# A nanobody at the surface of an ester cyclase

Picture a phenylalanine on a helix, with a leucine and two arginines for neighbors and a glycine-containing loop nearby. This is our site, on an ester cyclase from Alphaproteobacteria, and our binder is a nanobody. Every structure and binding effect that follows is computed, and none is measured.

The target sequence: MTHDNSETLRRFIETVWNRGDLSNLGDFVGESYEIRHDPGDPWDGKTLTREGFAERVRVSRAPCPDQAFASVDMFDGGDRIAMTWTWRATHLGEIAGFAPTGKTIKMSGATVYFFKDGKICGHWQIADRLSVFRQLSASG

The starting nanobody: DVQLQASGGGSVQAGGSLRLSCVASQNIFHSLVYGWYRQVPGSQRERVALIFDDDTNYAGSVEGRFTISRDNAKNSIYLQMNNLKPEDSAVYYCRAPWYPSYWGQGTQVTVSS

Predicted starting complex, target first:
């Protein structure tokens, strides 16, 4: 049985995060999902069920339904895949205490995704959330 | 499950000072942003001040008079309010506003002319 974890990751980013399509989440995410490190994420340090992960996606996308991750580089280490990325969104709901401005916001980051049996079971992430804060602070 | 406890409100004459405090539970220590908001009855809550590490943001009406600060050792956020004006009278709330936000209990500030 052969799993292409890089292909699974690419499809996961596009389907789940960029499109918000959770109808086949079990194709991508295991029974549990461990957020090992993600400062600023409300679920940092927690292990979520698949349904808990789905709720995290809904909540995270709500202020920015057009958000889009773009992979810059991907480094396939088998059961761990490192991805560097950029992210763009329209500020349509409250983020970091700022009421929606309608402006484009951007950040970048890096994530290591952990795989088990061909499915994602957790991540370690640094997202440049300070850059988002500064962008929103500058627009008033 | 998040606990925020605001205190330090009270009555003061115009030109006076107050210091508000908010103790955040350790369950929200993952939040990178904390802030103060205020509400006058019949109005929406308005942002007063935010802090992300050393970066701050202030509403224009309070800039230069109010200072937000954070003491990580005490898991606490403060709002130093100087040169208070009657229009600063409100219930003040603290929160950790990343995504679904955590609210603190409010504390009343009343500034008499």
């Amino acid at each position: 049985m052969t799993h292409d974890n890089s292909e699974t990751l690419r499809r996961f980013i596009e389907t789940v995060w960029n499109r918000g399509d959770l109808s086949n989440l079990g194709d991508f995410v295991g029974e549990s999902y461990e957020i090992r490190h993600d400062p600023g994420d409300p679920w940092d340090g927690k292990t979520l069920t698949r349904e808990g992960f789905a709720e995290r996606v809904r909540v995270s996308r709500a202020p920015c339904p057009d958000q889009a991750f773009a992979s810059v580089d991907m480094f396939d280490g088998g059961d761990r895949i490192a991805m560097t990325w950029t992210w763009r969104a329209t500020h349509l709901g409250e983020i970091a205490g700022f009421a929606p401005t309608g402006k484009t916001i951007k950040m970048s980051g890096a994530t290591v995704y952990f795989f088990k049996d061909g499915k994602i079971c957790g991540h370690w992430q640094i997202a440049d959330r300070l850059s988002v804060f500064r962008q929103l602070s500058a627009s008033g | 499950d998040v606990q925020l406890q605001a205190s330090g409100g009270g009555s003061v004459q115009a030109g006076g000072s107050l210091r508000l405090s908010c103790v955040a539970s350790q369950n929200i220590f993952h939040s990178l942003v904390y802030g103060w908001y205020r509400q006058v009855p019949g109005s929406q809550r308005e942002r007063v001040a935010l802090i992300f590490d050393d970066d701050t943001n202030y509403a224009g009406s309070v800039e230069g008079r109010f200072t937000i600060s954070r003491d990580n050792a005490k898991n606490s956020i403060y709002l130093q309010m100087n040169n208070l004006k009657p229009e600063d009278s409100a219930v003040y709330y603290c929160r950790a506003p990343w995504y679904p936000s955590y609210w603190g209990q409010g504390t009343q500030v009343t500034v008499s002319s």

Numbering runs sequentially along each chain, with no antibody scheme. That phenylalanine is the target's F133, and the binder's CDR2 gathers around it. CDR3 reaches the target's E94–G97 loop and the patch around P42, while CDR1 lies by the target's P39 and G40. Mutations are always in the binder, and each variant is built on the running best, initially the starting design.

## L32F+L50E+R95Y+P100A

L32 in CDR1 rests on the target's P39 and G40, and L50 in CDR2 on its G97, F98 and F133. In CDR3, R95 forms a salt bridge with the target's E94, while P100 has no lasting contact.

Against the running best, this variant is a large predicted regression. It cannot be placed reliably on the target. Burying a glutamate among phenylalanines and giving up a salt bridge are both plausible costs, but we cannot separate them.

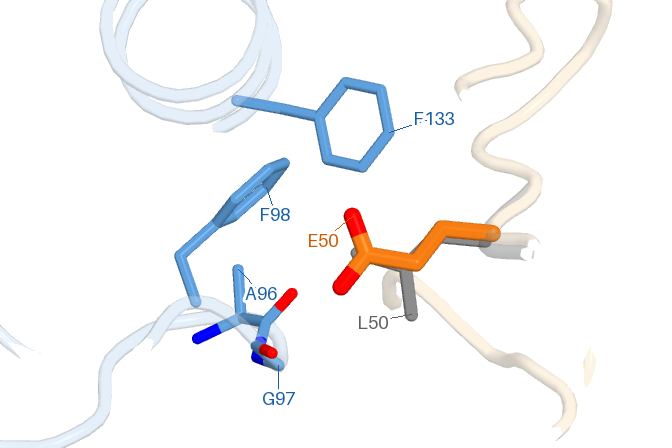
L50E near the target's A96, G97, F98 and F133, laid onto the earlier pose, with the old side chain gray, the new one orange and target residues blue. Dashes in these pictures mark polar contacts in a single prediction; the text follows the consensus of the predictions, so the two can differ.

## T56P+R95H+Y99F+P100L

T56 in CDR2 grazes the target's F133 and S137, and Y99 in CDR3 lies against its P42, S60 and P63. R95 and P100 are as before.

These mutations are thought to leave the binder far less able to bind. Again there is no trustworthy pose. Histidine is shorter than arginine and mostly neutral, so it may fail to pair with the target's E94, and proline could distort CDR2.

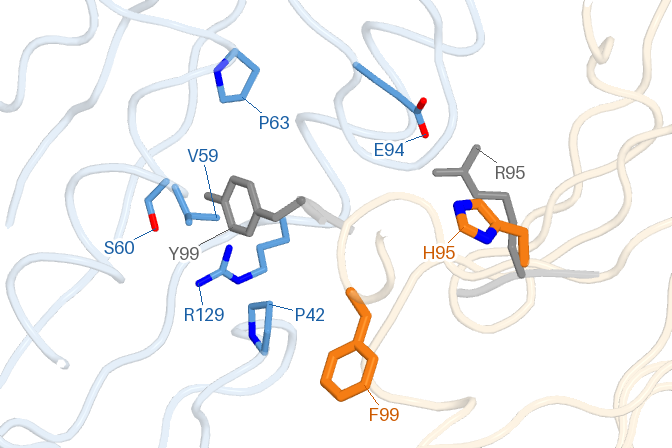
Y99F and R95H laid onto the earlier pose, with the target's P42, V59, S60, P63, E94 and R129.

## P100V

Now we change only P100, which has no stable partner on the target.

Taken alone, P100V is predicted to bind about as tightly as the running best. Valine finds no partner either, and the binder's H30 stops leaning on the target's D44. Proline seems dispensable here, but we keep the starting design.

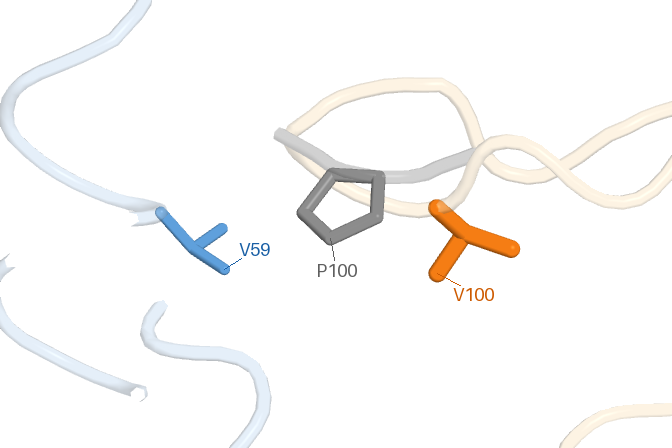
P100V beside the target's V59.

## L32D+V33A+T56L+N57P

L32 meets the target's P39 and G40, and V33 its A96 and F133. T56 sits at the rim, while N57 touches the target's F98 and hydrogen-bonds to its S137.

For this variant, the predicted strength of binding shrinks sharply. No dependable pose emerges. Alanine offers less nonpolar surface, proline cannot replace asparagine's hydrogen bond, and aspartate brings charge near the target's acidic loop. Any of these could contribute.

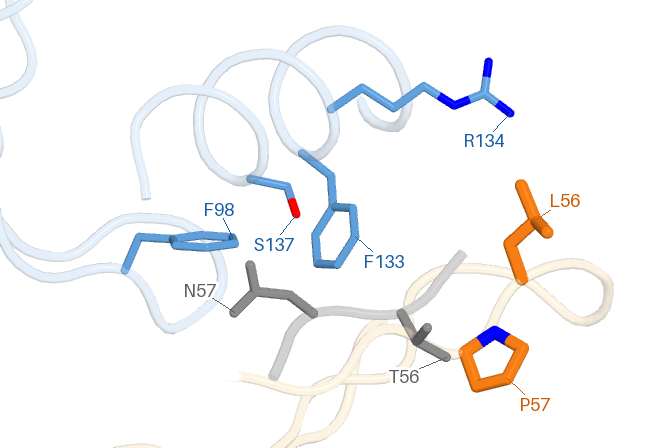
N57P and T56L laid onto the earlier pose, with the target's F98, F133, R134 and S137.

## I28G

I28 sits in CDR1 and makes no sustained contact with the target.

Our calculations indicate that I28G favors complex formation, and it becomes the running best. Glycine makes no contact either, and the binder's H30 slips off the target's D44. The contacts do not explain the gain, though a more flexible CDR1 might settle more easily.

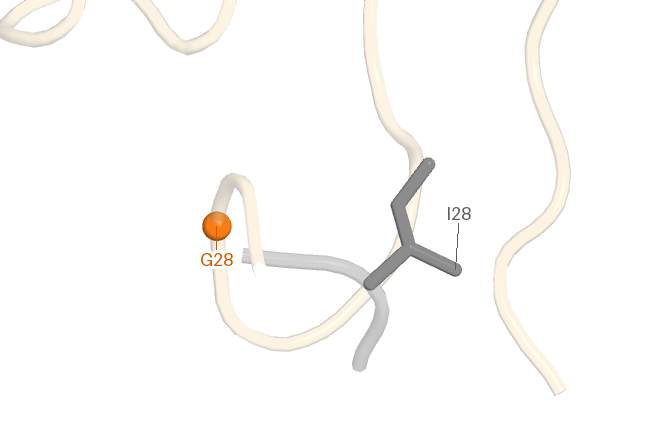
I28G, with the old binder laid onto the new pose and no target residue close enough to draw.

## L32Y+Y99V

L32 still rests on the target's P39 and G40. Y99 now spans the target's P42, W43, V59, S60 and P63.

So here's the deal with this variant: it is predicted to bind worse. Y32 touches the target's P42 and hydrogen-bonds to its backbone, but V99 holds on to nothing. The binder's P97 loses its backbone hydrogen bonds to the target's A96 and G97, and the binder's W98 trades the target's I95 for P42. Leaving the tyrosine's patch unfilled probably loosens CDR3.

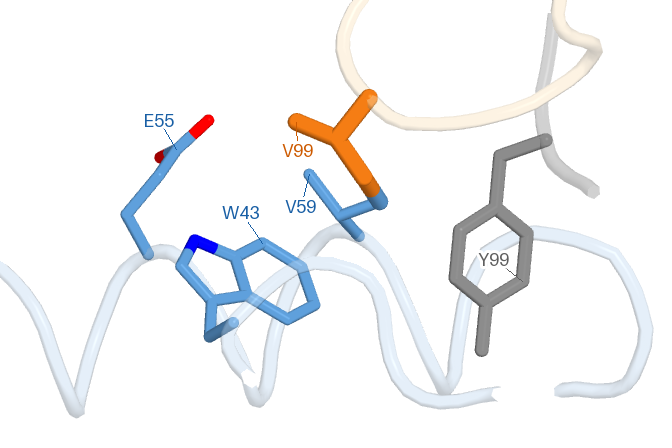
Y99V with the target's W43, E55 and V59, the old binder laid onto the new pose.

## H30S+L32Q+F52L+R95Y

H30 now has no regular contact, L32 meets the target's P39 and G40, and R95 pairs with its E94. F52, in CDR2, nestles among the target's R129, L130 and F133.

The predicted verdict is a large regression from the running best. S30 and Y95 find no partner, Q32 only skims the target, and L52 misses the target's R129. The binder's Y37 and P97 also lose their hydrogen bonds to the target's A96–G97 backbone. Small gains elsewhere apparently cannot offset a weaker hold on that loop and the missing salt bridge.

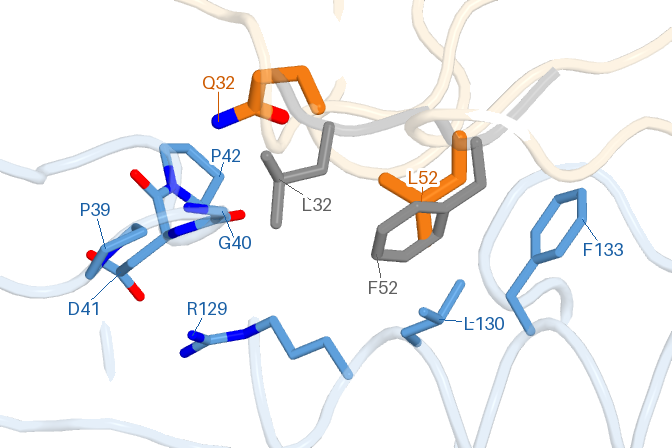
F52L and L32Q with the target's P39 through P42, R129, L130 and F133.

## G28V+F52L+P97T+Y99S

G28 has no target contact, F52 sits against the target's helix, and Y99 covers the patch around the target's W43. P97 hydrogen-bonds through its backbone to the target's A96 and G97.

This combination is expected to leave the binder less able to bind. V28 touches nothing, L52 again misses the target's R129, and T97 merely brushes the loop. S99 hydrogen-bonds to the backbone of the target's V59, likely a poor exchange for a broad aromatic surface.

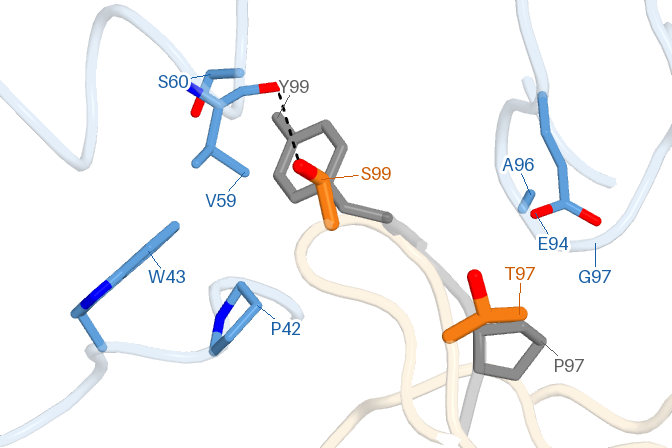
Y99S and P97T with the target's P42, W43, V59, S60, E94, A96 and G97.

## L32P+F52I+D55E+R95K

L32, F52 and R95 have the partners we just saw. D55, in CDR2, lies against the target's L130 and F133 and forms a salt bridge with its R134.

Taken together, these mutations may well make binding far weaker than in the running best. The calculation settles on no reliable pose. Both charges are preserved, so their reach may matter, but proline in CDR1 or the lost aromatic ring could equally be responsible.

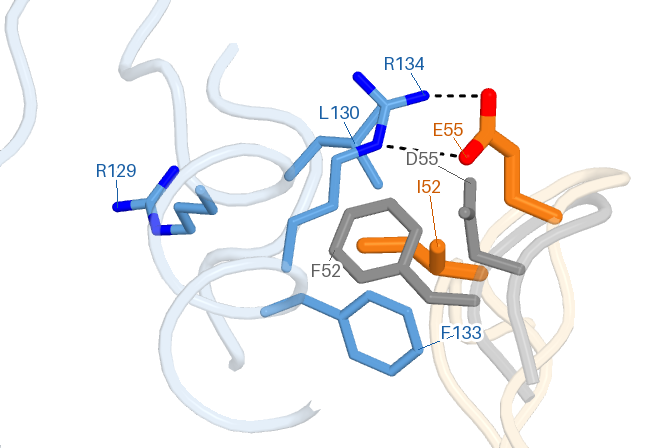
F52I and D55E with the target's R129, L130, F133 and R134.

## L32Y+P97V+Y99V+P100I

L32 meets the target's P39 and G40, P97 its A96 and G97, and Y99 the patch around its W43. P100 now touches the target's E94.

For this variant, the predicted strength of binding grows, giving us a new running best. Y32 rests on the target's P42, V97 on its A96 and G97, and V99 on its W43. I100 reaches the target's P42, W43 and V59.

Remember that L32Y+Y99V by itself fares worse, so adding P97V+P100I makes the difference. Isoleucine seems to take over much of the surface tyrosine vacates, and removing both prolines may let CDR3 adjust.

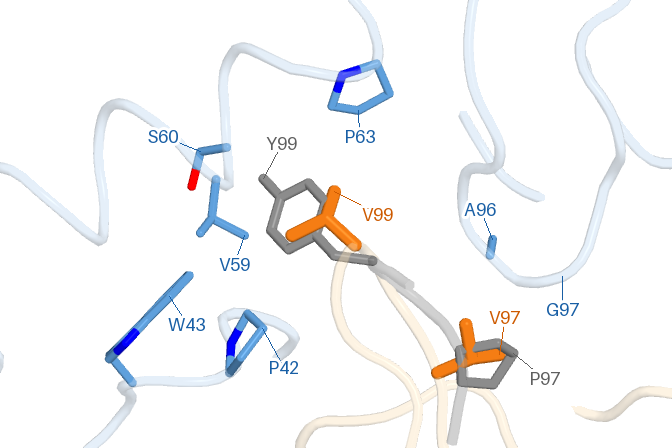
Y99V and P97V with the target's P42, W43, V59, S60, P63, A96 and G97.

## F52W

Back to F52, which lies against the target's R129, L130 and F133.

Our calculations indicate that F52W disfavors complex formation. Tryptophan keeps those partners and adds the target's G40, so the contacts alone do not explain the loss. The larger ring may crowd a space that phenylalanine already fills.

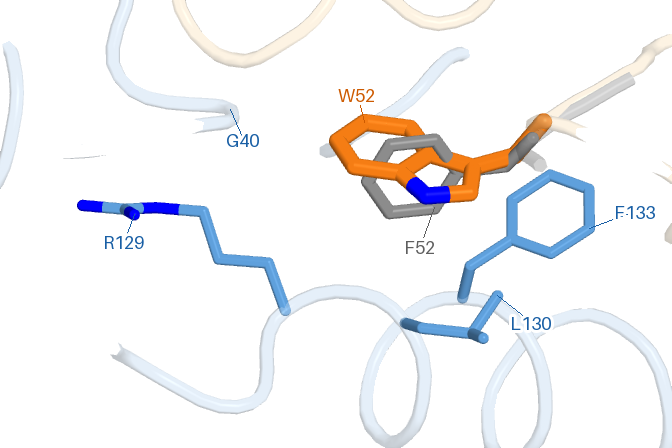
F52W with the target's G40, R129, L130 and F133.

## T56I

T56 makes only glancing contact with the target's F133 and S137.

Here's the deal with T56I: it is predicted to bind about the same. Isoleucine remains just as peripheral, so its extra nonpolar surface probably goes unused. We keep threonine.

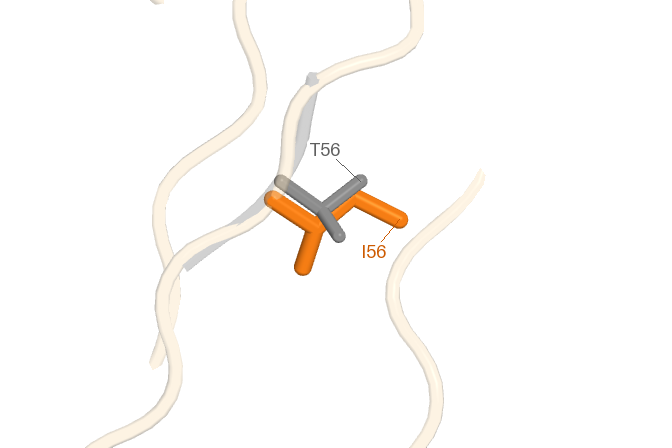
T56I, with no target residue close enough to draw.

## V97I+W98F

V97 rests on the target's A96 and G97. W98, next along CDR3, contacts the target's I95, A96, R129 and V132, with a backbone hydrogen bond to A96.

This pair is modelled as a large regression from the running best. I97 keeps valine's partners, but F98 in the binder no longer reaches the target's V132, and the binder's Y37 loses its hydrogen bond to the target's G97. The smaller ring may underfill its site, or isoleucine may nudge the loop away.

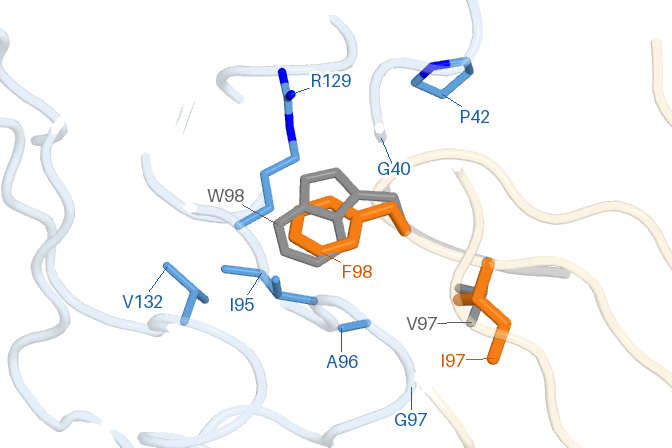
W98F and V97I with the target's G40, P42, I95, A96, G97, R129 and V132.

## F29V+D53Q

F29 in CDR1 has no persistent contact, and D53 in CDR2 just brushes the target's L130.

The pair is thought to leave the binder better able to bind, and it becomes the running best. V29 stays off the target, while Q53 settles against its L130. The binder's Y32 picks up the target's P39 and G40 and a hydrogen bond to its D44. Neutral glutamine plausibly suits a leucine neighbor better than aspartate does, although a reshaped CDR1 could also contribute.

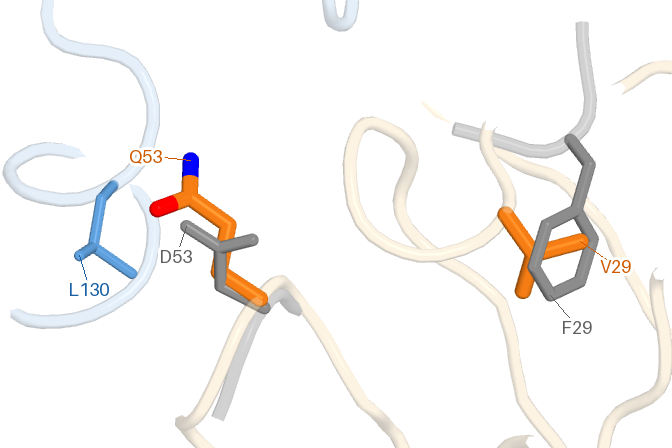
D53Q and F29V with the target's L130.

## L50I

L50 lies against the target's F98 and F133.

On its own, L50I is expected to bind less tightly than the running best. Isoleucine keeps both partners, but the surroundings shift. Despite new contacts from the binder's R47 and V99, its V97 leaves the target's G97, and its Y32 loses the target's P39 and D44. Branching closer to the backbone may alter how the surfaces fit.

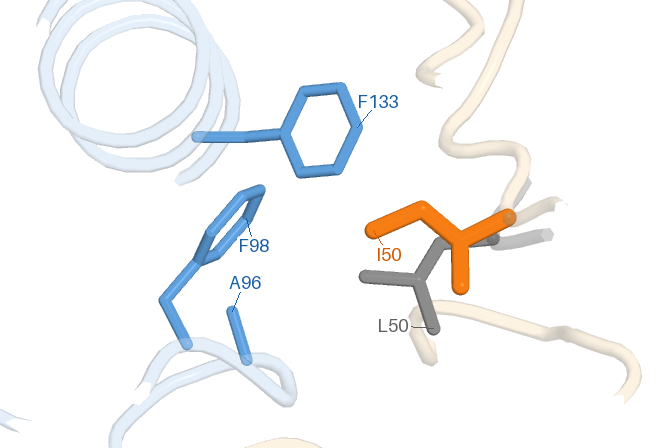
L50I with the target's A96, F98 and F133.

## Y32L

Y32 touches the target's P39 and G40 and hydrogen-bonds to its D44.

With Y32L, the predicted strength of binding persists. Leucine retains only the contact with the target's G40, which suggests that tyrosine's hydrogen bond adds little. The running best keeps Y32.

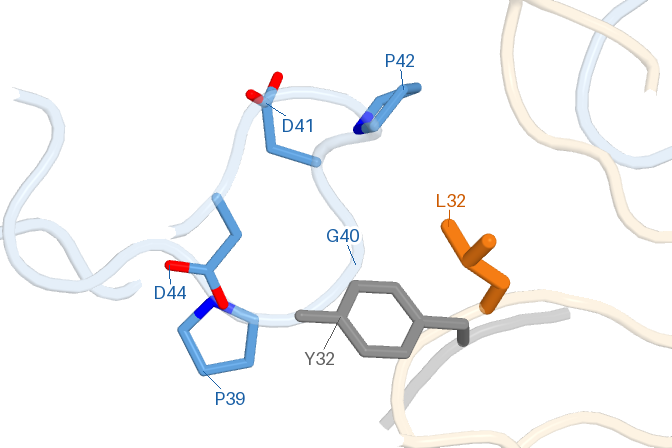
Y32L with the target's P39, G40, D41, P42 and D44.

## What this target wants from a binder

The overall best carries I28G+F29V+L32Y+D53Q+P97V+Y99V+P100I. Its modelled interface is confident, and it is predicted to bind far better than the start.

The final sequence: DVQLQASGGGSVQAGGSLRLSCVASQNGVHSYVYGWYRQVPGSQRERVALIFQDDTNYAGSVEGRFTISRDNAKNSIYLQMNNLKPEDSAVYYCRAVWVISYWGQGTQVTVSS

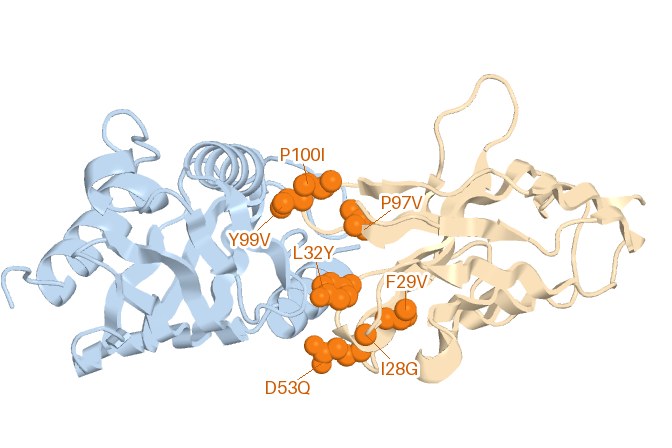
The whole final complex, with the target pale blue, the binder pale orange and side chains that differ from the start as orange spheres.

The predictions favor a closely fitted nonpolar surface around the target's F133, supplied by the binder's V33, L50 and F52. Shape matters, since isoleucine at 50 and tryptophan at 52 each weaken predicted binding. Beside the target's L130, they favor glutamine at 53, though only as tested together with F29V.

In CDR3, they favor V97 and the large W98 along the target's I95–G97 loop, with the binder's framework Y37 hydrogen-bonding to that loop's backbone. The target's P42, W43 and V59 want nonpolar cover, here from V99 and I100. Avoid shrinking residue 99 without filling that space.

The modelled interface also keeps the binder's R95 paired with the target's E94, D55 with its R134, and N57 with its S137. Every variant changing these fares much worse, although always alongside other mutations, so retaining them is the cautious choice.

Finally, the predictions favor glycine at binder position 28, despite its lack of contact. They tolerate tyrosine or leucine at 32 and threonine or isoleucine at 56, so those edges offer more freedom than the center.